The target is a DinB superfamily protein from Microbacterium sp. RU33B.

Target sequence: MTVSYATIDEMRAIVDAFAALSWPAPKSDAVAIGERLGWTLRLELESGLEYATALSFGRTPASILLDDDHLAQATIHVSSRIDEDDPAQVAELDLAYDDVRSILTGILADPARTRRGSSPKTSWDLSNGGRLAVAHLGFVVAIIVIQERYAAVERAEERRGVSEDEYPGSED

Starting nanobody, numbered sequentially along the chain: QVQLVESGGGLVQPGGRLRLSCAASGFTSRIFIMQWYRQSPGTERELVAAIKIGTGSADYGDSVKGRFTISRDNAKTTVYLEMNSLKPEDTATYYCSAADSSMYYWGRGTQVTVSS

A model of the two together, with the target as the first chain:
């Protein structure tokens, strides 16, 4: 019933590994991140790399999507999974999201953007120009890292005042 | 509201065929890749196939290469998984996923059972 999640040291290691990248990051950098973090490579395709993490609570999936042989987006499950049809487990995952967000705020300082509601997400701009977020995916809490080019689009959309930037249901 | 809705699962004999569909809706950013994963009870989730939405370029996991085909419709809102030469080992819940430039989304899955 209790949702487990990555430790502060494990989250810091993830943040540091991705913040060390220079964009565009070749596939070899994605392989090096897996080695640095002790992940096990499960599948290597032109579209991406599938890993199992080495988190202390358990091995979780991590996917690094490639575009034109360069890292485009990484998604790292940093919590245990829950049954989305069980409201008590959903409530536990909501708490885990808040805890992970608070830990990442301690590591990365104030976020660049917070999206609340049914699909909560909190994002930080990395000094290398990429963006790192924690997201509530419904069944798991994940860290998502996007390349500089994707981050630039997201920042441009935020400057245009996109209505999705807060809680869209606030006017319901 | 972002939704990924899978359909087309069912019971089929070994050597049979099925076609899964995944309909994507509610996205405000462009989806660049859609994928099929599968998971059997007691196992880890396994990537089955991926398709780049813009180009149609496809990738396959080793266990399904040559038997499964991923494709997209002209509107680029639906992807399909055409499964041929099905084996009992292909029995699993099949999940659709999609990534836009910001986030990764998952459907709730459709069951495929291959039984002699």
């Amino acid at each position: 019933m209790t949702v487990s999640y990555a430790t502060i040291d494990e989250m810091r290691a993830i943040v540091d590994a991705f913040a060390a990248l220079s964009w565009p990051a070749p596939k070899s950098d994605a392989v090096a991140i897996g080695e640095r973090l002790g992940w096990t490579l499960r599948l290597e395709l032109e579209s991406g790399l599938e890993y199992a993490t080495a988190l202390s609570f358990g091995r979780t999936p991590a996917s690094i999507l490639l575009d034109d042989d360069h890292l485009a987006q990484a998604t790292i499950h940093v919590s245990s999974r829950i049954d989305e049809d069980d409201p008590a487990q959903v409530a536990e995952l909501d708490l885990a999201y808040d805890d992970v967000r608070s830990i990442l705020t301690g590591i990365l300082a104030d976020p660049a953007r917070t999206r609340r509601g049914s699909s909560p997400k909190t994002s930080w701009d990395l000094s290398n120009g990429g963006r790192l977020a924690v997201a509530h995916l419904g069944f798991v809490v994940a860290i998502i890292v996007i390349q500089e080019r994707y981050a630039a689009v997201e920042r441009a959309e935020e400057r245009r005042g996109v209505s999705e930037d807060e809680y869209p249901g606030s006017e319901d | 509201q972002v939704q990924l809705v899978e359909s087309g699962g069912g019971l089929v004999q070994p050597g049979g065929r099925l076609r899964l569909s995944c309909a994507a809706s509610g996205f405000t950013s462009r989806i660049f890749i859609m994928q099929w994963y599968r998971q059997s009870p007691g196992t880890e989730r396994e990537l089955v196939a991926a398709i780049k939405i813009g180009t149609g370029s496809a990738d396959y996991g080793d266990s399904v290469k040559g038997r499964f085909t991923i494709s997209r419709d002209n509107a680029k809102t639906t992807v399909y998984l055409e499964m041929n030469s099905l084996k009992p080992e292909d029995t699993a819940t099949y999940y659709c996923s999609a990534a836009d430039s910001s986030m990764y989304y998952w459907g709730r899955g459709t069951q495929v059972t291959v039984s002699s």

All structures and binding outcomes here are computed predictions, not measurements.

What does S102D do in the nanobody's CDR3? It is predicted to diminish binding sharply. The original Ser102 hydrogen-bonds to the target's Glu154 and, through its backbone, to the target's Lys121. The mutant has no reliable pose, though placing a negative charge beside a glutamate is a plausible cause.

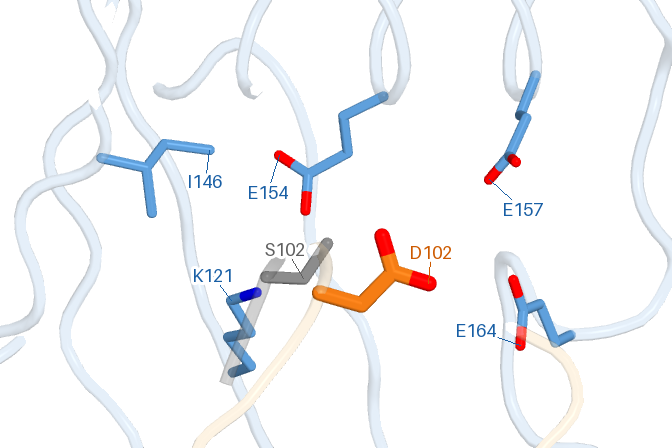
S102D overlaid on the parent's pose near Lys121 and Glu154, with the old side chain gray, the new one orange and target residues blue. The close-ups each come from a single predicted structure, whose polar contacts are dashed; the discussion ignores those that don't recur across predictions.

How does D59Y fare in CDR2? The calculation strongly disfavors it. Asp59 rests against the target's Leu45 and Glu46, hydrogen-bonding to the backbone of Glu46 and Ser47 and to the Ser47 side chain. Tyrosine yields no dependable model, and its ring may be too large for this arrangement.

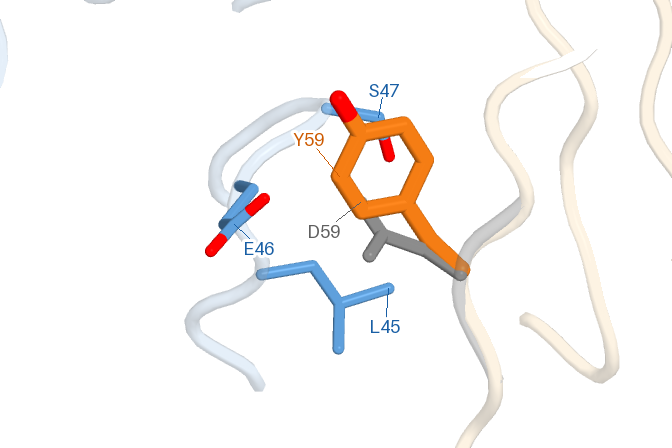
D59Y overlaid on the parent's pose beside the target's Leu45, Glu46 and Ser47.

What about S102F, an uncharged replacement in CDR3? It underperforms badly in silico, with no trustworthy pose. Phenylalanine is bulky and cannot replace serine's hydrogen bond to the target's Glu154, so charge is probably not the only concern here.

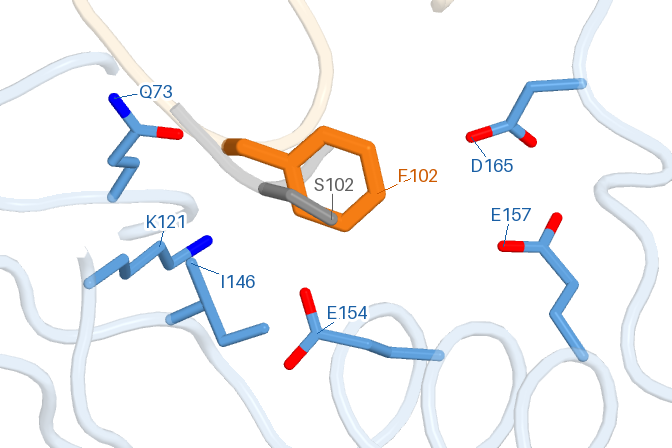
S102F with the target's Lys121, Ile146 and Glu154.

Does the shape change of I33L matter in CDR1? The mutation is predicted to diminish binding. Leucine keeps isoleucine's contact with the target's Leu65 and also reaches Ser47. However, the binder's Phe32 loses the target's Leu65 and Ala72, and the binder's Lys52 no longer rests against Ser47. Moving the branch point seems to unsettle the neighbors.

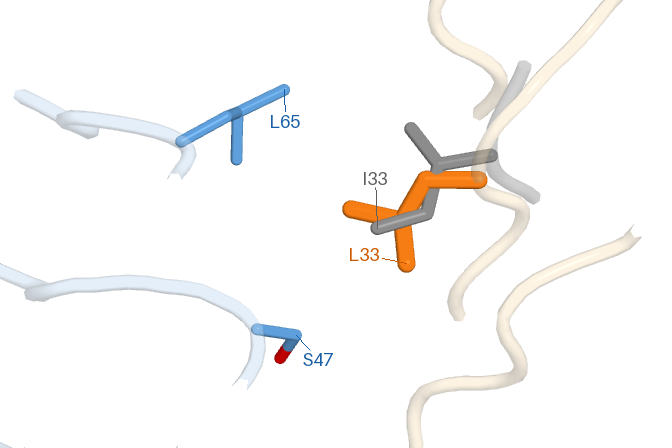
I33L with the target's Ser47 and Leu65.

How does the polar swap S102N compare? It is predicted to be severely damaging. The backbone bond to the target's Lys121 survives, but asparagine merely leans on Glu154 where serine makes a hydrogen bond. All three replacements suggest that this site needs a small hydroxyl in just the right place.

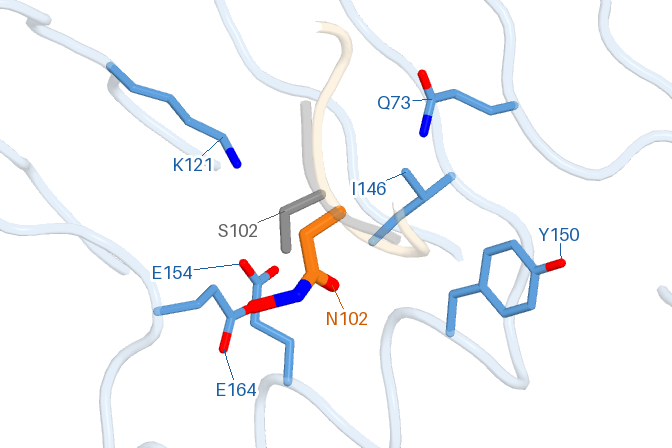
S102N with the target's Lys121, Tyr150 and Glu154.

What happens with a large aromatic in CDR1, I33W? This step is heavily disfavored by the calculation. Like leucine, tryptophan touches the target's Ser47 as well as Leu65. The binder's Lys52 now loses both its Ser47 contact and its hydrogen bond to the target's Leu66 backbone. Both variants appear to gain their extra contact at a neighbor's expense.

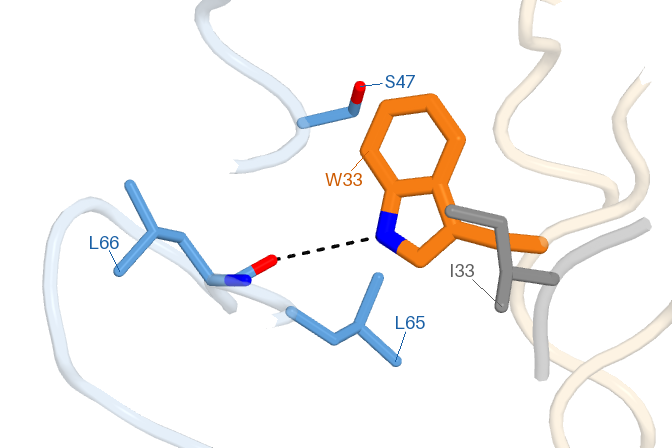
I33W with the target's Ser47, Leu65 and Leu66.

What does one more methyl group do in CDR3, with S101T? It is predicted to boost binding, and the mutation enters the parent sequence. Serine and threonine both sit against the target's Tyr150, while the binder's Arg108 loses a salt bridge to the target's Glu84. The methyl may fit the aromatic ring more snugly, but the contacts alone don't explain the gain.

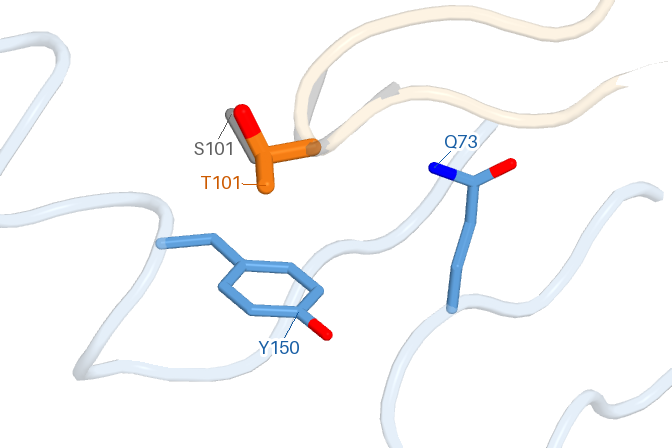
S101T with the target's Gln73 and Tyr150.

What if a side chain is trimmed, as in D59A? The variant falls far short of the parent sequence in silico, and its pose is uncertain. Alanine cannot make aspartate's side-chain hydrogen bonds to the target's Glu46 and Ser47. Their loss could account for both this result and tyrosine's.

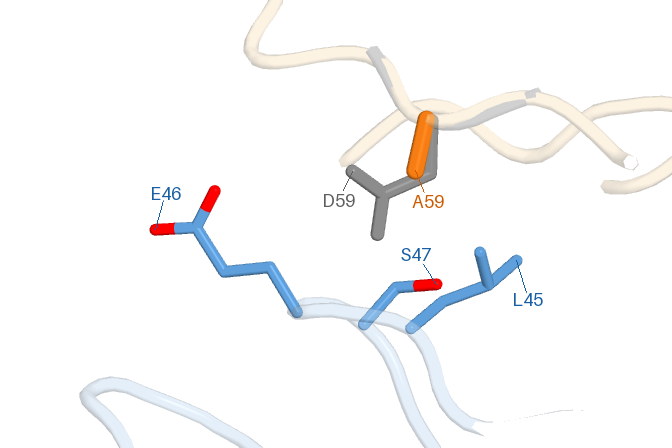
D59A overlaid on the parent's pose beside the target's Leu45, Glu46 and Ser47.

How does a polar ring do there, with D59H? It is predicted to diminish binding greatly, again without a reliable pose. Histidine can form hydrogen bonds, but its ring probably cannot present them to the target's Glu46 and Ser47 with aspartate's geometry.

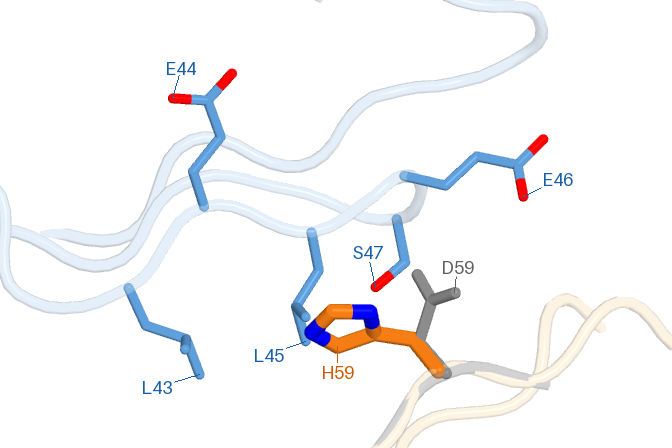
D59H overlaid on the parent's pose along the target's Leu43 to Ser47.

What is the effect of D100F in CDR3? The calculation disfavors it by a wide margin. Asp100 hydrogen-bonds through its backbone to the target's Gln73, whereas phenylalanine only grazes that residue. Since a backbone bond disappears, the new side chain may be shifting the loop itself.

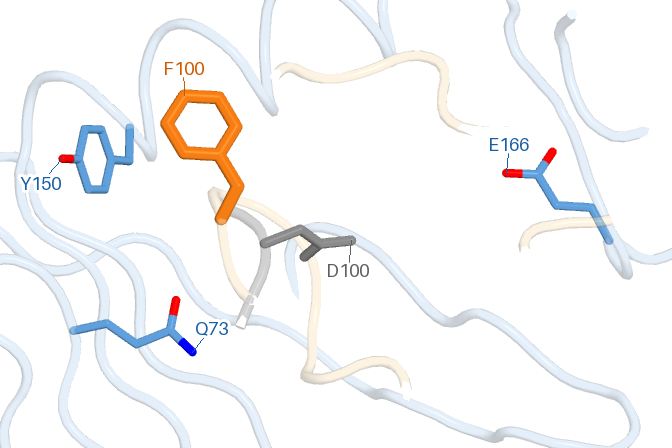
D100F with the target's Gln73 and Tyr150.

And removing a CDR1 side chain with R30G? This step underperforms in silico. Arg30 forms a salt bridge with the target's Glu157, while glycine holds no lasting contact. The binder's Phe32 also slips off the target's Ala72, so the cost may combine a lost charge pair with a looser loop.

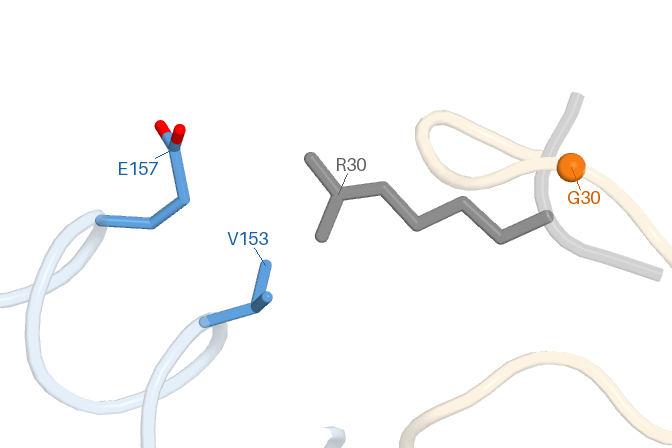
R30G with the target's Val153 and Glu157.

What comes of M103D, which trades a hydrophobic CDR3 residue for an acid? It is predicted to be advantageous and joins S101T in the parent sequence. Methionine lies against the target's Lys121 and Ala135. Aspartate gives up Ala135 but stays against Lys121, forms salt bridges with both Lys121 and Arg115, and adds a backbone hydrogen bond to Gln73. An acid likely suits this positively charged patch. In the binder's framework, Arg45 also picks up the target's Phe139, and Arg108 regains its bridge to the target's Glu84.

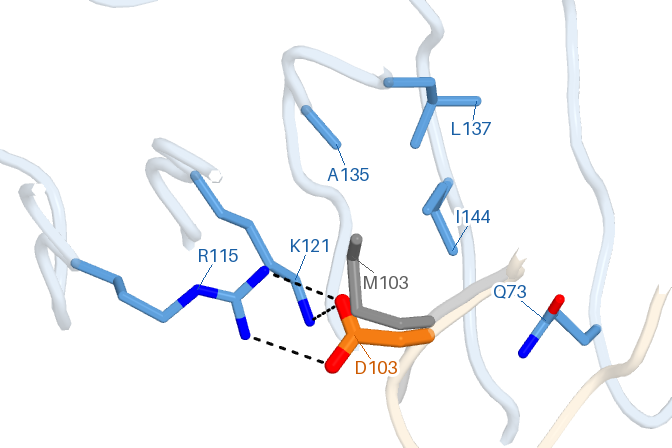
M103D with the target's Gln73, Arg115, Lys121 and Ala135.

What does swapping an acid for its amide, D59N, do? It is predicted to be tolerated, with no real change, so the parent sequence keeps aspartate. Asparagine preserves the hydrogen bonds to the target's Glu46 and Ser47, suggesting that shape and bonding matter more than charge. It also removes the like-charge pairing with Glu46, and the binder's Glu44 gains a salt bridge to the target's Arg81, yet no net benefit appears.

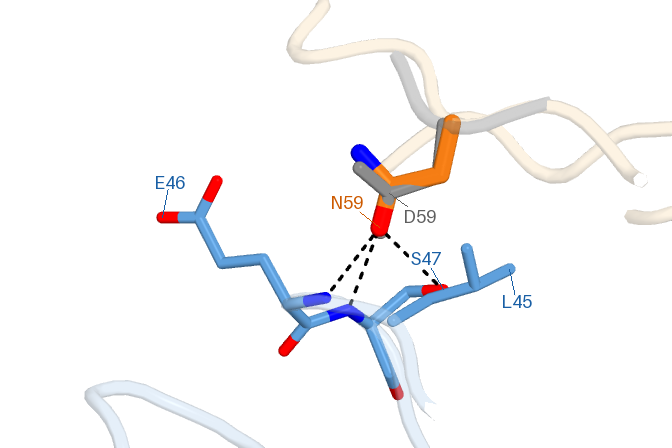
D59N with the target's Leu45, Glu46 and Ser47.

Does T55S make a difference in CDR2? The calculation is indifferent to it, and threonine stays. Neither residue makes a persistent contact with the target, which probably explains why the methyl group matters so little.

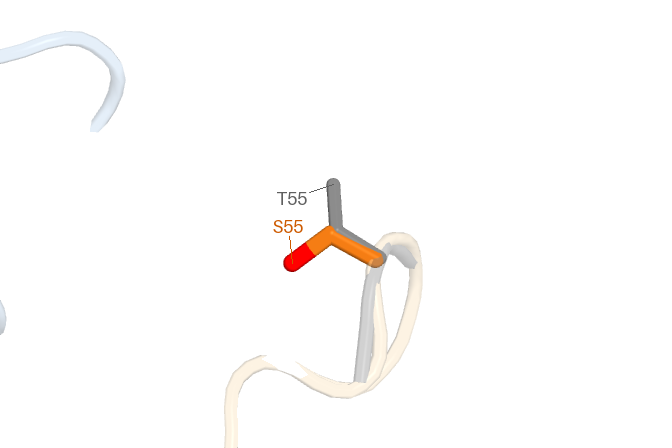
T55S, with no target residue close enough to be drawn.

How about a flexible hydrophobic residue, with D59M? It is predicted to be highly damaging and gives no dependable pose. Methionine might suit the target's Leu45, but it cannot reproduce the hydrogen bonds to Glu46 and Ser47 that aspartate and asparagine share.

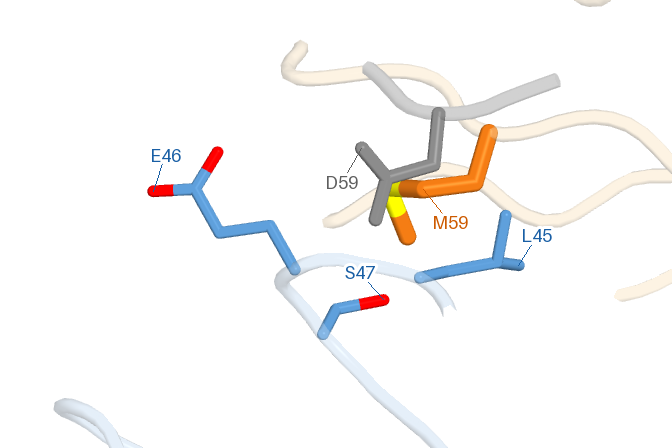
D59M overlaid on the parent's pose beside the target's Leu45, Glu46 and Ser47.

What does Y104I do in CDR3? It performs about as well as the parent sequence in silico and is not carried forward. Tyrosine covers the target's Leu65 and Thr75, whereas isoleucine touches Leu137, and the binder's Arg45 loses the target's Phe139. One hydrophobic contact seems to substitute for another.

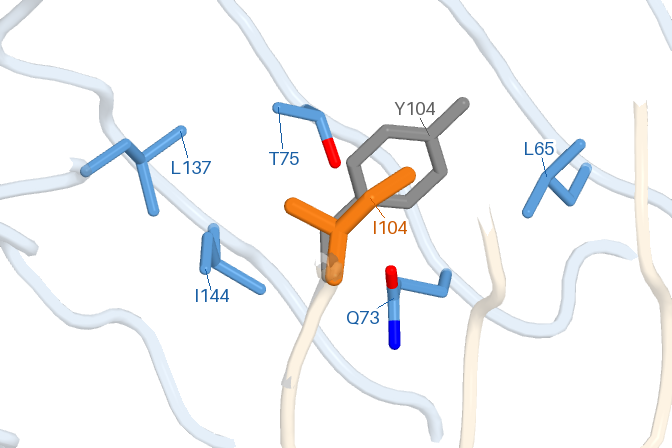
Y104I with the target's Leu65, Thr75 and Leu137.

The best design overall carries S101T+M103D. It is predicted to bind far better than the starting nanobody, with a confidently modeled interface.

Final sequence: QVQLVESGGGLVQPGGRLRLSCAASGFTSRIFIMQWYRQSPGTERELVAAIKIGTGSADYGDSVKGRFTISRDNAKTTVYLEMNSLKPEDTATYYCSAADTSDYYWGRGTQVTVSS

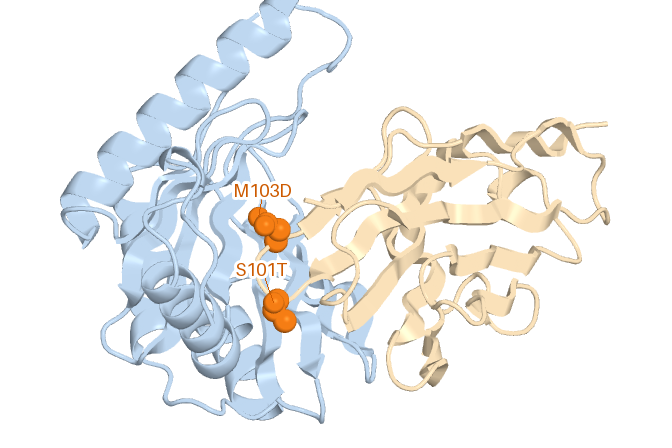
The final complex, with the target pale blue, the binder pale orange and the side chains that differ from the start as orange spheres.

For this target, the predictions favor a precisely fitted CDR3: Asp100 with its backbone bonded to the target's Gln73, threonine at 101 against Tyr150, serine at 102 for Glu154, and aspartate at 103 for Arg115 and Lys121. Binder position 104 accepts either tyrosine or isoleucine.

In the other loops, they favor aspartate or asparagine at 59 for the target's Glu46 and Ser47, arginine at 30 for Glu157, and isoleucine at 33, which shares Leu65 with the binder's Phe32. The framework also takes part, although no step tests it: Tyr37 bonds to the target's Glu50 and Ser63, Trp106 covers Leu137 and Phe139, and Arg108 pairs with Glu84 and Asp85.

The calculations argue against enlarging Ser102, reshaping or enlarging Ile33, putting phenylalanine at 100 or stripping away Arg30. They also disfavor anything at 59 that cannot keep its hydrogen bonds.